# Editing a minibinder against an extensin-like C-terminal domain-containing protein

Target sequence: MKPWLCAAGVELRDAVTTWYPDRRTTSDGWLGDARHAARKSDHNPDSTGCVRAIDIDSRLDSSEGLSVYLADQIRICAKTDKRISYVIHNGMIASRILNFKWRKYSGFNKHTKHIHVSFTKAGDKDGRAFDIPLLGGKI

Starting minibinder: MTFIEKMKEEKLEIEKNVKDIPKVRKLADSFIKKIKAFSSNSKKDYMNLARYTMIIVKRLYREKIDSKDKKERDKIIEDLKKLYSELKAKFDKL

Folding the sequences together gives this model.
Amino acid sequence: MKPWLCAAGVELRDAVTTWYPDRRTTSDGWLGDARHAARKSDHNPDSTGCVRAIDIDSRLDSSEGLSVYLADQIRICAKTDKRISYVIHNGMIASRILNFKWRKYSGFNKHTKHIHVSFTKAGDKDGRAFDIPLLGGKI
Amino acid sequence: MTFIEKMKEEKLEIEKNVKDIPKVRKLADSFIKKIKAFSSNSKKDYMNLARYTMIIVKRLYREKIDSKDKKERDKIIEDLKKLYSELKAKFDKL
Repeated sequence: MKPWLCAAGVELRDAVTTWYPDRRTTSDGWLGDARHAARKSDHNPDSTGCVRAIDIDSRLDSSEGLSVYLADQIRICAKTDKRISYVIHNGMIASRILNFKWRKYSGFNKHTKHIHVSFTKAGDKDGRAFDIPLLGGKI
Repeated sequence: MTFIEKMKEEKLEIEKNVKDIPKVRKLADSFIKKIKAFSSNSKKDYMNLARYTMIIVKRLYREKIDSKDKKERDKIIEDLKKLYSELKAKFDKL
């Protein structure tokens, strides 16, 4: 079985590259490695091969802290877009549990070099654009 | 330097000065005036200008500033949000 990234993940990653074409991609990711396979992670494929997570490298341009703003806008988008499950950046997580309020992330990886975005099954074949202002959405 | 490159430099200058609201008012007025006079057939040009505008909005919104300046900072943010909406209308059509 060949792993494949959910359509929502493809769309969000492509939107970031479109809007920030000179961004660093060193810390980009989607498919988990063998160490991920030993534990629960949305970077691991499901039984059909679907991967429901991406990592977006935190350096979007020369402006510092821009990734913090993007992660926050992805969080806000998730309140009305059921394709997004949770967002992790800079030691903080936002998920449906607290209606996407930022809370401390307990994992060892603080996600400072990238933004982690996990998707729901609703995003598997739904690659519609996300309404995110830093990616050309409505203000 | 191209127009887009010049406006990137103006964005960076605003970012350097986000705590100095009287200076930001002047810099933002110049930024807005120049962009409103600009015309292009390039979708990418308007996407770049929209991106710069949104970055400035977020910087100003998140910066801790003297409470006496908050009202003026918010006016600058609203002006830049209006500019963003105009730029979005242009790149959506191209």

All structures and outcomes here are computed, not measured, with each edit judged by comparing predicted interfaces.

## K58M

Q: What does K58M do in the binder's third helix?

A: The mutant ranks better and becomes the best design so far. Lys58 and Met58 both lie against the target's Tyr69. Methionine keeps a long, flexible chain but drops the charge, which probably suits the aromatic ring.

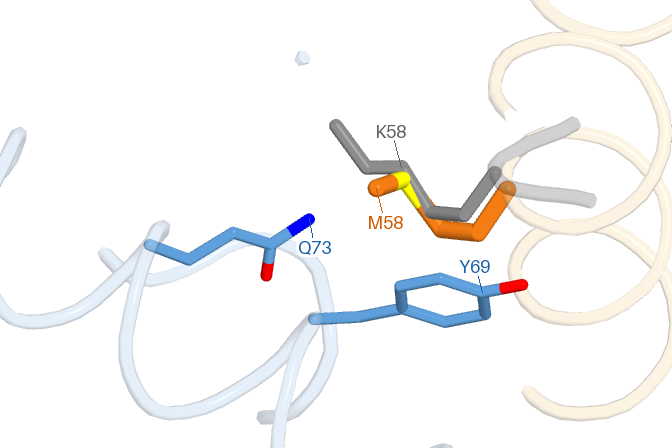
K58M beside target Tyr69 and Gln73, with the old side chain gray, the new one orange and target residues blue. These views use one predicted model apiece and draw its polar contacts as dashes; the description keeps to bonds found in a majority of the models.

## I55M+Y84G

Q: With Met58 kept, how does I55M+Y84G fare?

A: It ranks far worse, with no reliable predicted pose. Binder Ile55 had rested on target Leu66, while Tyr84, in the fourth helix, hydrogen-bonded to the target backbone at Pro133 and Gly137 and touched Ile139. Glycine removes that whole side chain and tends to destabilize helices, though either edit could be responsible.

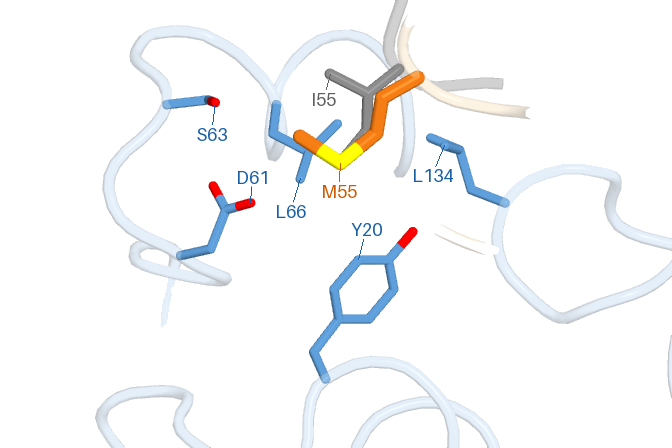
I55M near target Tyr20, Leu66 and Leu134.

## M54A+I55K

Q: What about the neighboring edits M54A+I55K?

A: This pair ranks far worse, and its placement on the target is uncertain. Binder Met54 had covered target Pro133, Leu134 and Ile139. Alanine shortens that reach while lysine brings charge toward target Leu66, so both plausibly disturb hydrophobic packing.

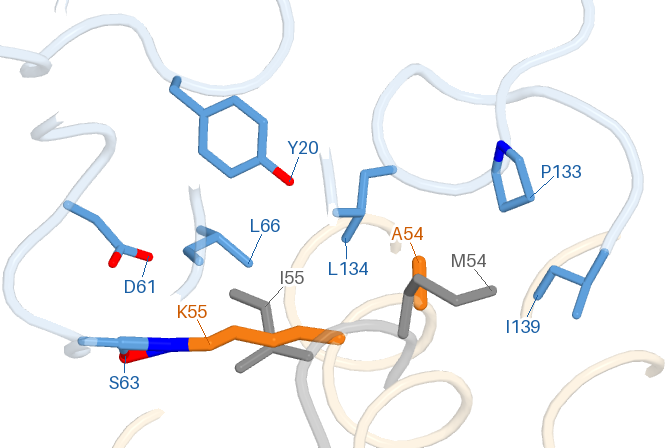
M54A+I55K near target Leu66, Pro133, Leu134 and Ile139.

## K81D

Q: What happens when K81D reverses a charge in the fourth helix?

A: The design ranks far worse. Asp81 still touches target Ile139, as lysine did. Elsewhere the binder gains contact with target Thr18, while its Lys88 leaves target Lys138 and its Phe91 leaves target Gly136. A short, acidic side chain may seat this helix less well.

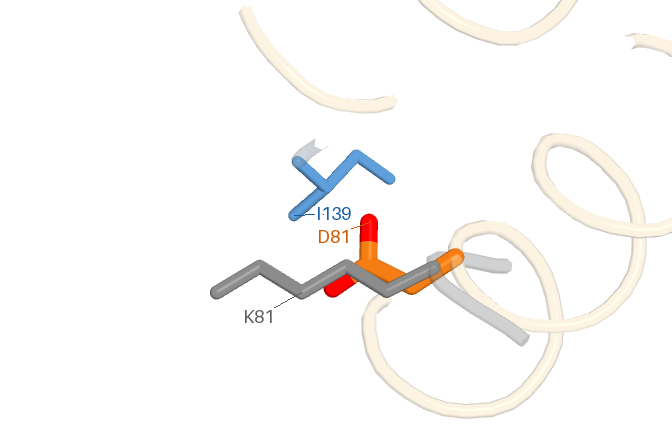
K81D beside target Ile139.

## E15D

Q: How does E15D affect the first helix's contact with the target?

A: The mutant ranks worse. Asp15 preserves glutamate's hydrogen bond to target Ser63, but binder Arg59 loses its bond to the backbone of target Glu64, and fourth-helix contacts shift. Keeping the Ser63 bond with a shorter side chain may pull the binder slightly out of position.

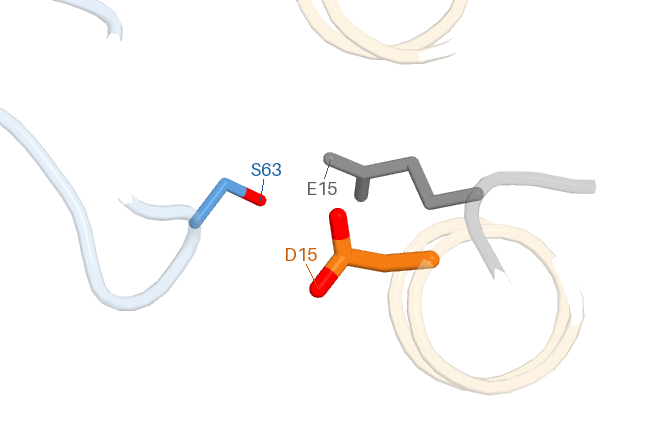
E15D beside target Ser63.

## T53S

Q: Does T53S, in the third helix, make a difference?

A: Yes, it ranks worse. Neither Thr53 nor Ser53 touches the target consistently, so the contacts do not explain the result.

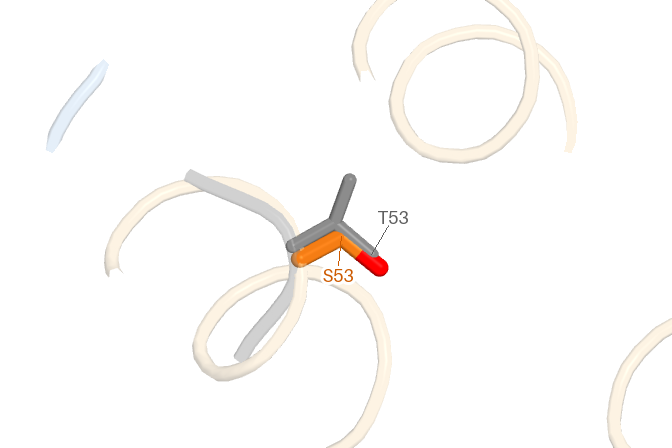
T53S, with no target residue close enough to draw.

## Y84F+K88E

Q: How does the fourth helix respond to Y84F+K88E?

A: The result ranks far worse. Phe84 stays on target Ile139 but lacks the hydroxyl that bonded to the target backbone. Binder Lys88 had hydrogen-bonded to the backbone of target Gly136 and leaned on Gly137 and Lys138, whereas Glu88 only grazes the glycines. Both edits remove hydrogen-bond donors, a likely shared cost.

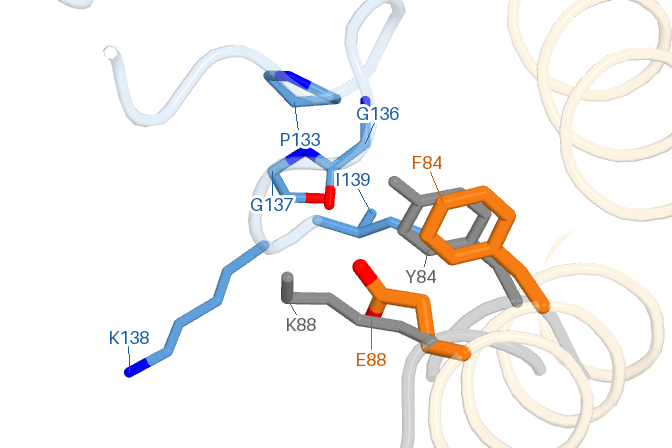
Y84F+K88E near target Pro133, Gly136, Gly137, Lys138 and Ile139.

## I55L+M58A

Q: Where does I55L+M58A land?

A: It ranks far worse, although Leu55 still meets target Leu66 and Ala58 still meets target Tyr69. The hydrogen bond to target Glu64's backbone passes from binder Arg59 to Arg62. Leucine's different branching, alanine's smaller surface or both may spoil the fit.

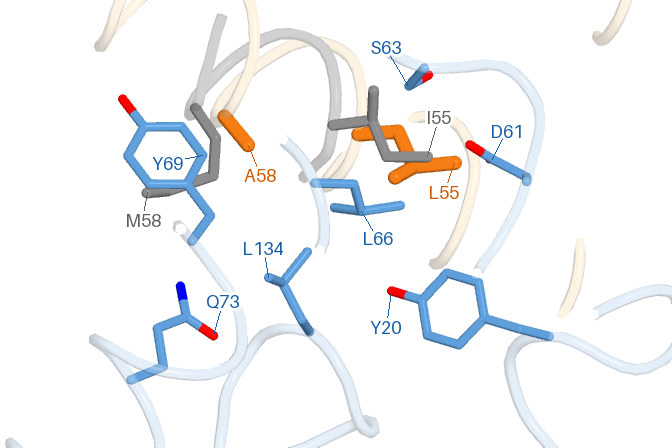
I55L+M58A near target Leu66, Tyr69 and Gln73.

## K81M

Q: What does an uncharged chain do at position 81, in K81M?

A: This mutant ranks far worse. Met81 keeps the contact with target Ile139, yet binder Lys88 and Phe91 shift as they did with K81D. Both replacements remove a positive charge, so that charge may matter, though no direct partner for it is evident.

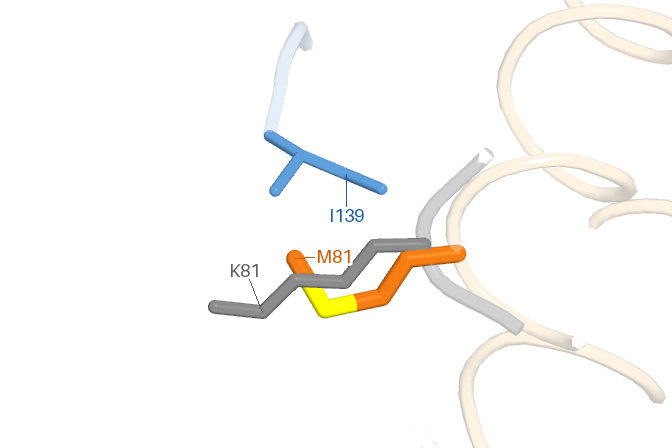
K81M beside target Ile139.

## I55A

Q: What is the effect of I55A alone?

A: Far worse is how it ranks. Alanine scarcely reaches target Leu66, where isoleucine sat. Binder Glu15 and Arg59 lose their hydrogen bonds to target Ser63 and Glu64, and a new salt bridge from binder Arg51 to target Asp61 does not compensate. Isoleucine's particular shape probably helps position the surrounding contacts.

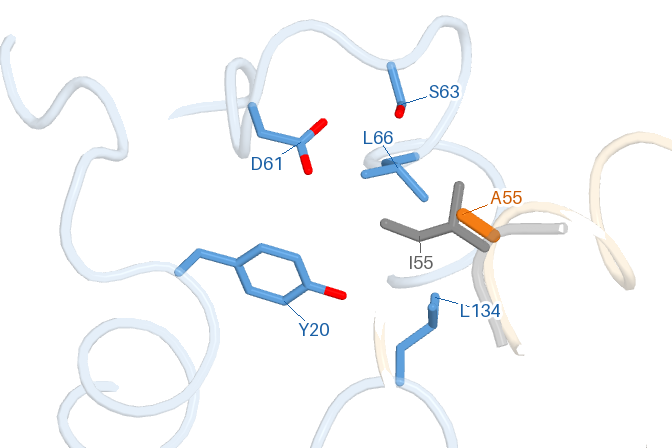
I55A near target Asp61, Ser63 and Leu66.

## R51K+R62E

Q: How does R51K+R62E play out in the third helix?

A: The pair ranks better, and both edits join Met58 in the best design so far. Like arginine, Lys51 hydrogen-bonds to the backbone of target Trp19 and lies against Trp19 and Tyr20. Glu62 takes over Arg62's contact with target Tyr69. The unchanged partners leave the gain unexplained, and neither edit can claim it alone.

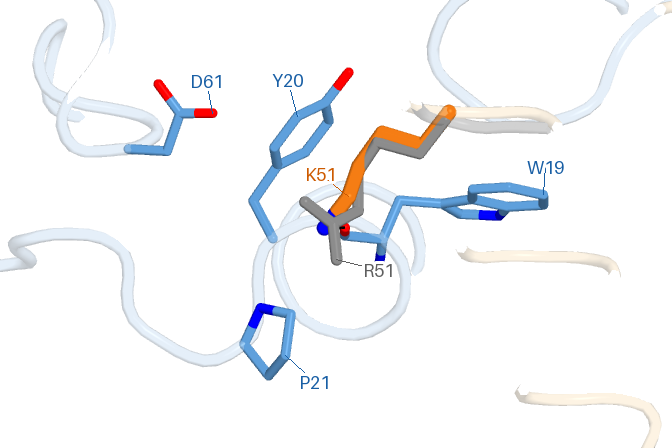
R51K near target Trp19, Tyr20, Pro21 and Asp61.

## Y84F

Q: On this updated design, what does Y84F do by itself?

A: It ranks far worse. The binder's ring rests on target Pro133 and Ile139, but the hydrogen bonds to the Pro133 and Gly137 backbone vanish. A new bond from binder Glu62 to target Tyr69 does not make up the loss. Since only a hydroxyl is removed, this is the clearest evidence that those backbone bonds matter.

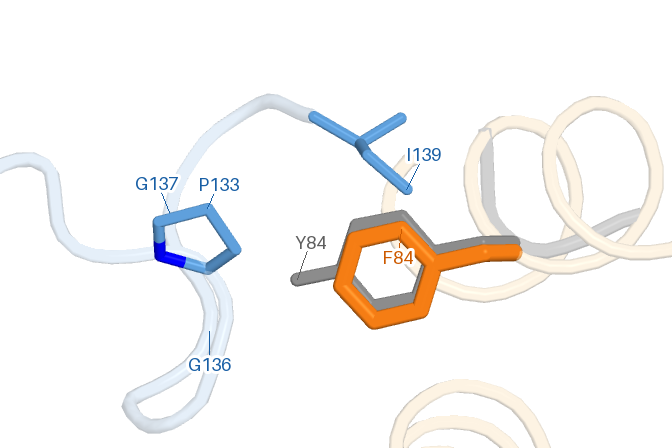
Y84F near target Pro133, Gly136, Gly137 and Ile139.

## F91L

Q: What comes of F91L, near the binder's C-terminus?

A: The design ranks worse. Phe91 spanned target Trp19 and Gly136, while Leu91 reaches only Trp19, and binder Lys88 slips from target Lys138 toward Gly136. The broader aromatic ring seems better suited to bridging the target's helix and loop.

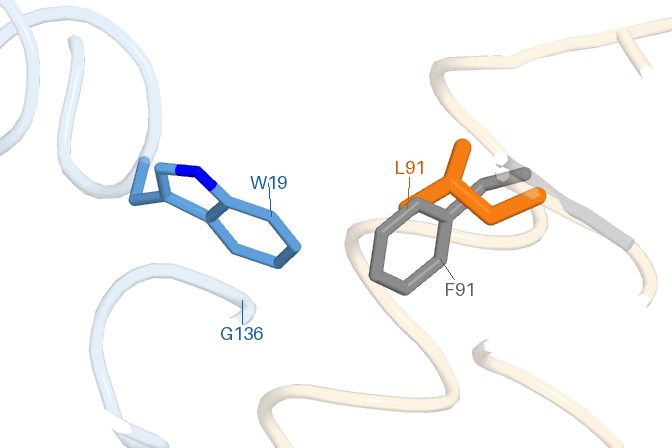
F91L near target Trp19 and Gly136.

## K51D+K88N

Q: How does exchanging two lysines, K51D+K88N, turn out?

A: It ranks far worse, and no trustworthy pose emerges. The binder's lysines had donated hydrogen bonds to the target backbone at Trp19 and Gly136. Aspartate's side chain cannot donate such a bond and asparagine may be too short, but their effects cannot be separated.

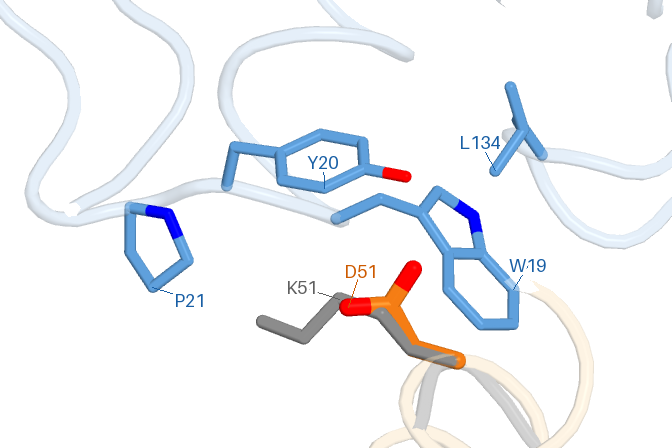
K51D, laid onto the earlier design's pose, near target Trp19, Tyr20, Pro21 and Leu134.

## M54S+K88N

Q: And what of M54S+K88N?

A: This mutant ranks far worse, without a dependable binding pose. Small, polar serine seems a poor substitute for binder Met54 against target Pro133, Leu134 and Ile139. Asn88 may also fall short of target Gly136, so the cause stays unresolved.

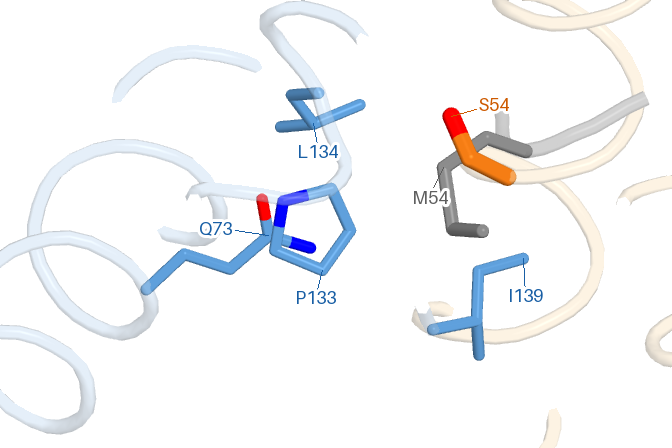
M54S near target Gln73, Pro133, Leu134 and Ile139.

## E15T+R59K

Q: What does E15T+R59K change?

A: It ranks about the same, so the best design so far stays. Thr15 gives up the hydrogen bond to target Ser63. Lys59 retains arginine's bond to the target Glu64 backbone and its contact with Tyr69, while binder Glu62 gains a bond to Tyr69. The Ser63 bond may be dispensable, or its loss may be offset.

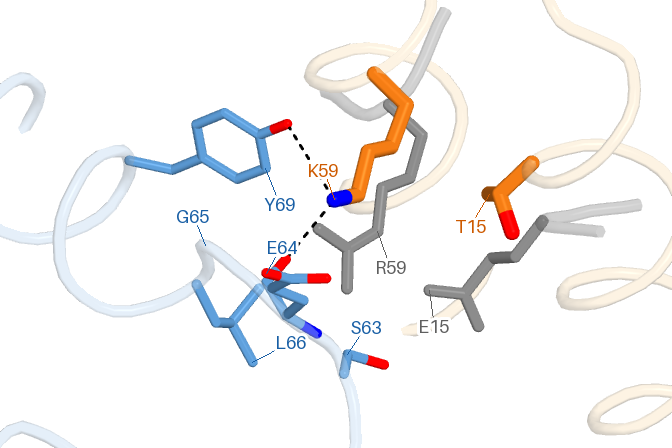
E15T+R59K near target Ser63, Glu64, Leu66 and Tyr69.

## The final design

The overall best carries R51K+K58M+R62E. It ranks far better than the start, and its interface is predicted with confidence.

Final sequence: MTFIEKMKEEKLEIEKNVKDIPKVRKLADSFIKKIKAFSSNSKKDYMNLAKYTMIIVMRLYEEKIDSKDKKERDKIIEDLKKLYSELKAKFDKL

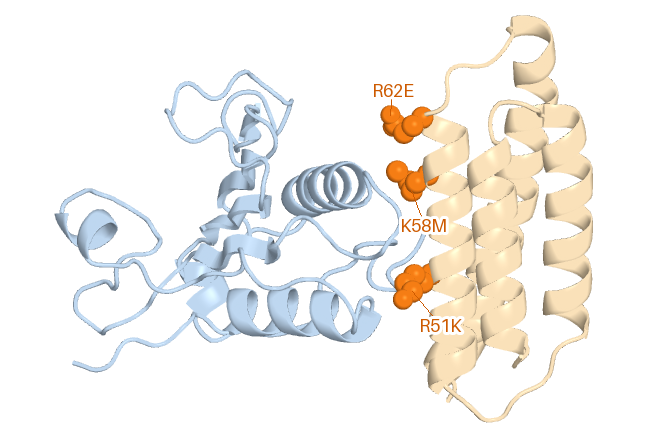
The final complex, with the target pale blue, the binder pale orange and side chains that differ from the start as orange spheres.

## What this target wants

The predictions favor a hydrophobic third-helix face: Ile55 on target Leu66, Met58 on target Tyr69, and probably Met54 on target Pro133, Leu134 and Ile139, though position 54 was only changed in pairs.

They also favor hydrogen-bond donors that reach the target's backbone. Tyr84, bonding to target Pro133 and Gly137, has the strongest support. Long, basic binder side chains at 51, 59 and 88 serve target Trp19, Glu64 and Gly136 respectively. Lys51 and Glu62 are favored as a pair, and Lys81, Phe91 and Thr53 are best kept.

The predictions argue against shrinking the hydrophobic side chains, removing Tyr84's hydroxyl, or putting aspartate at 15 or 81. Even methionine at 81 ranks far worse while touching the same target residue, so preserving a contact does not guarantee preserving predicted affinity.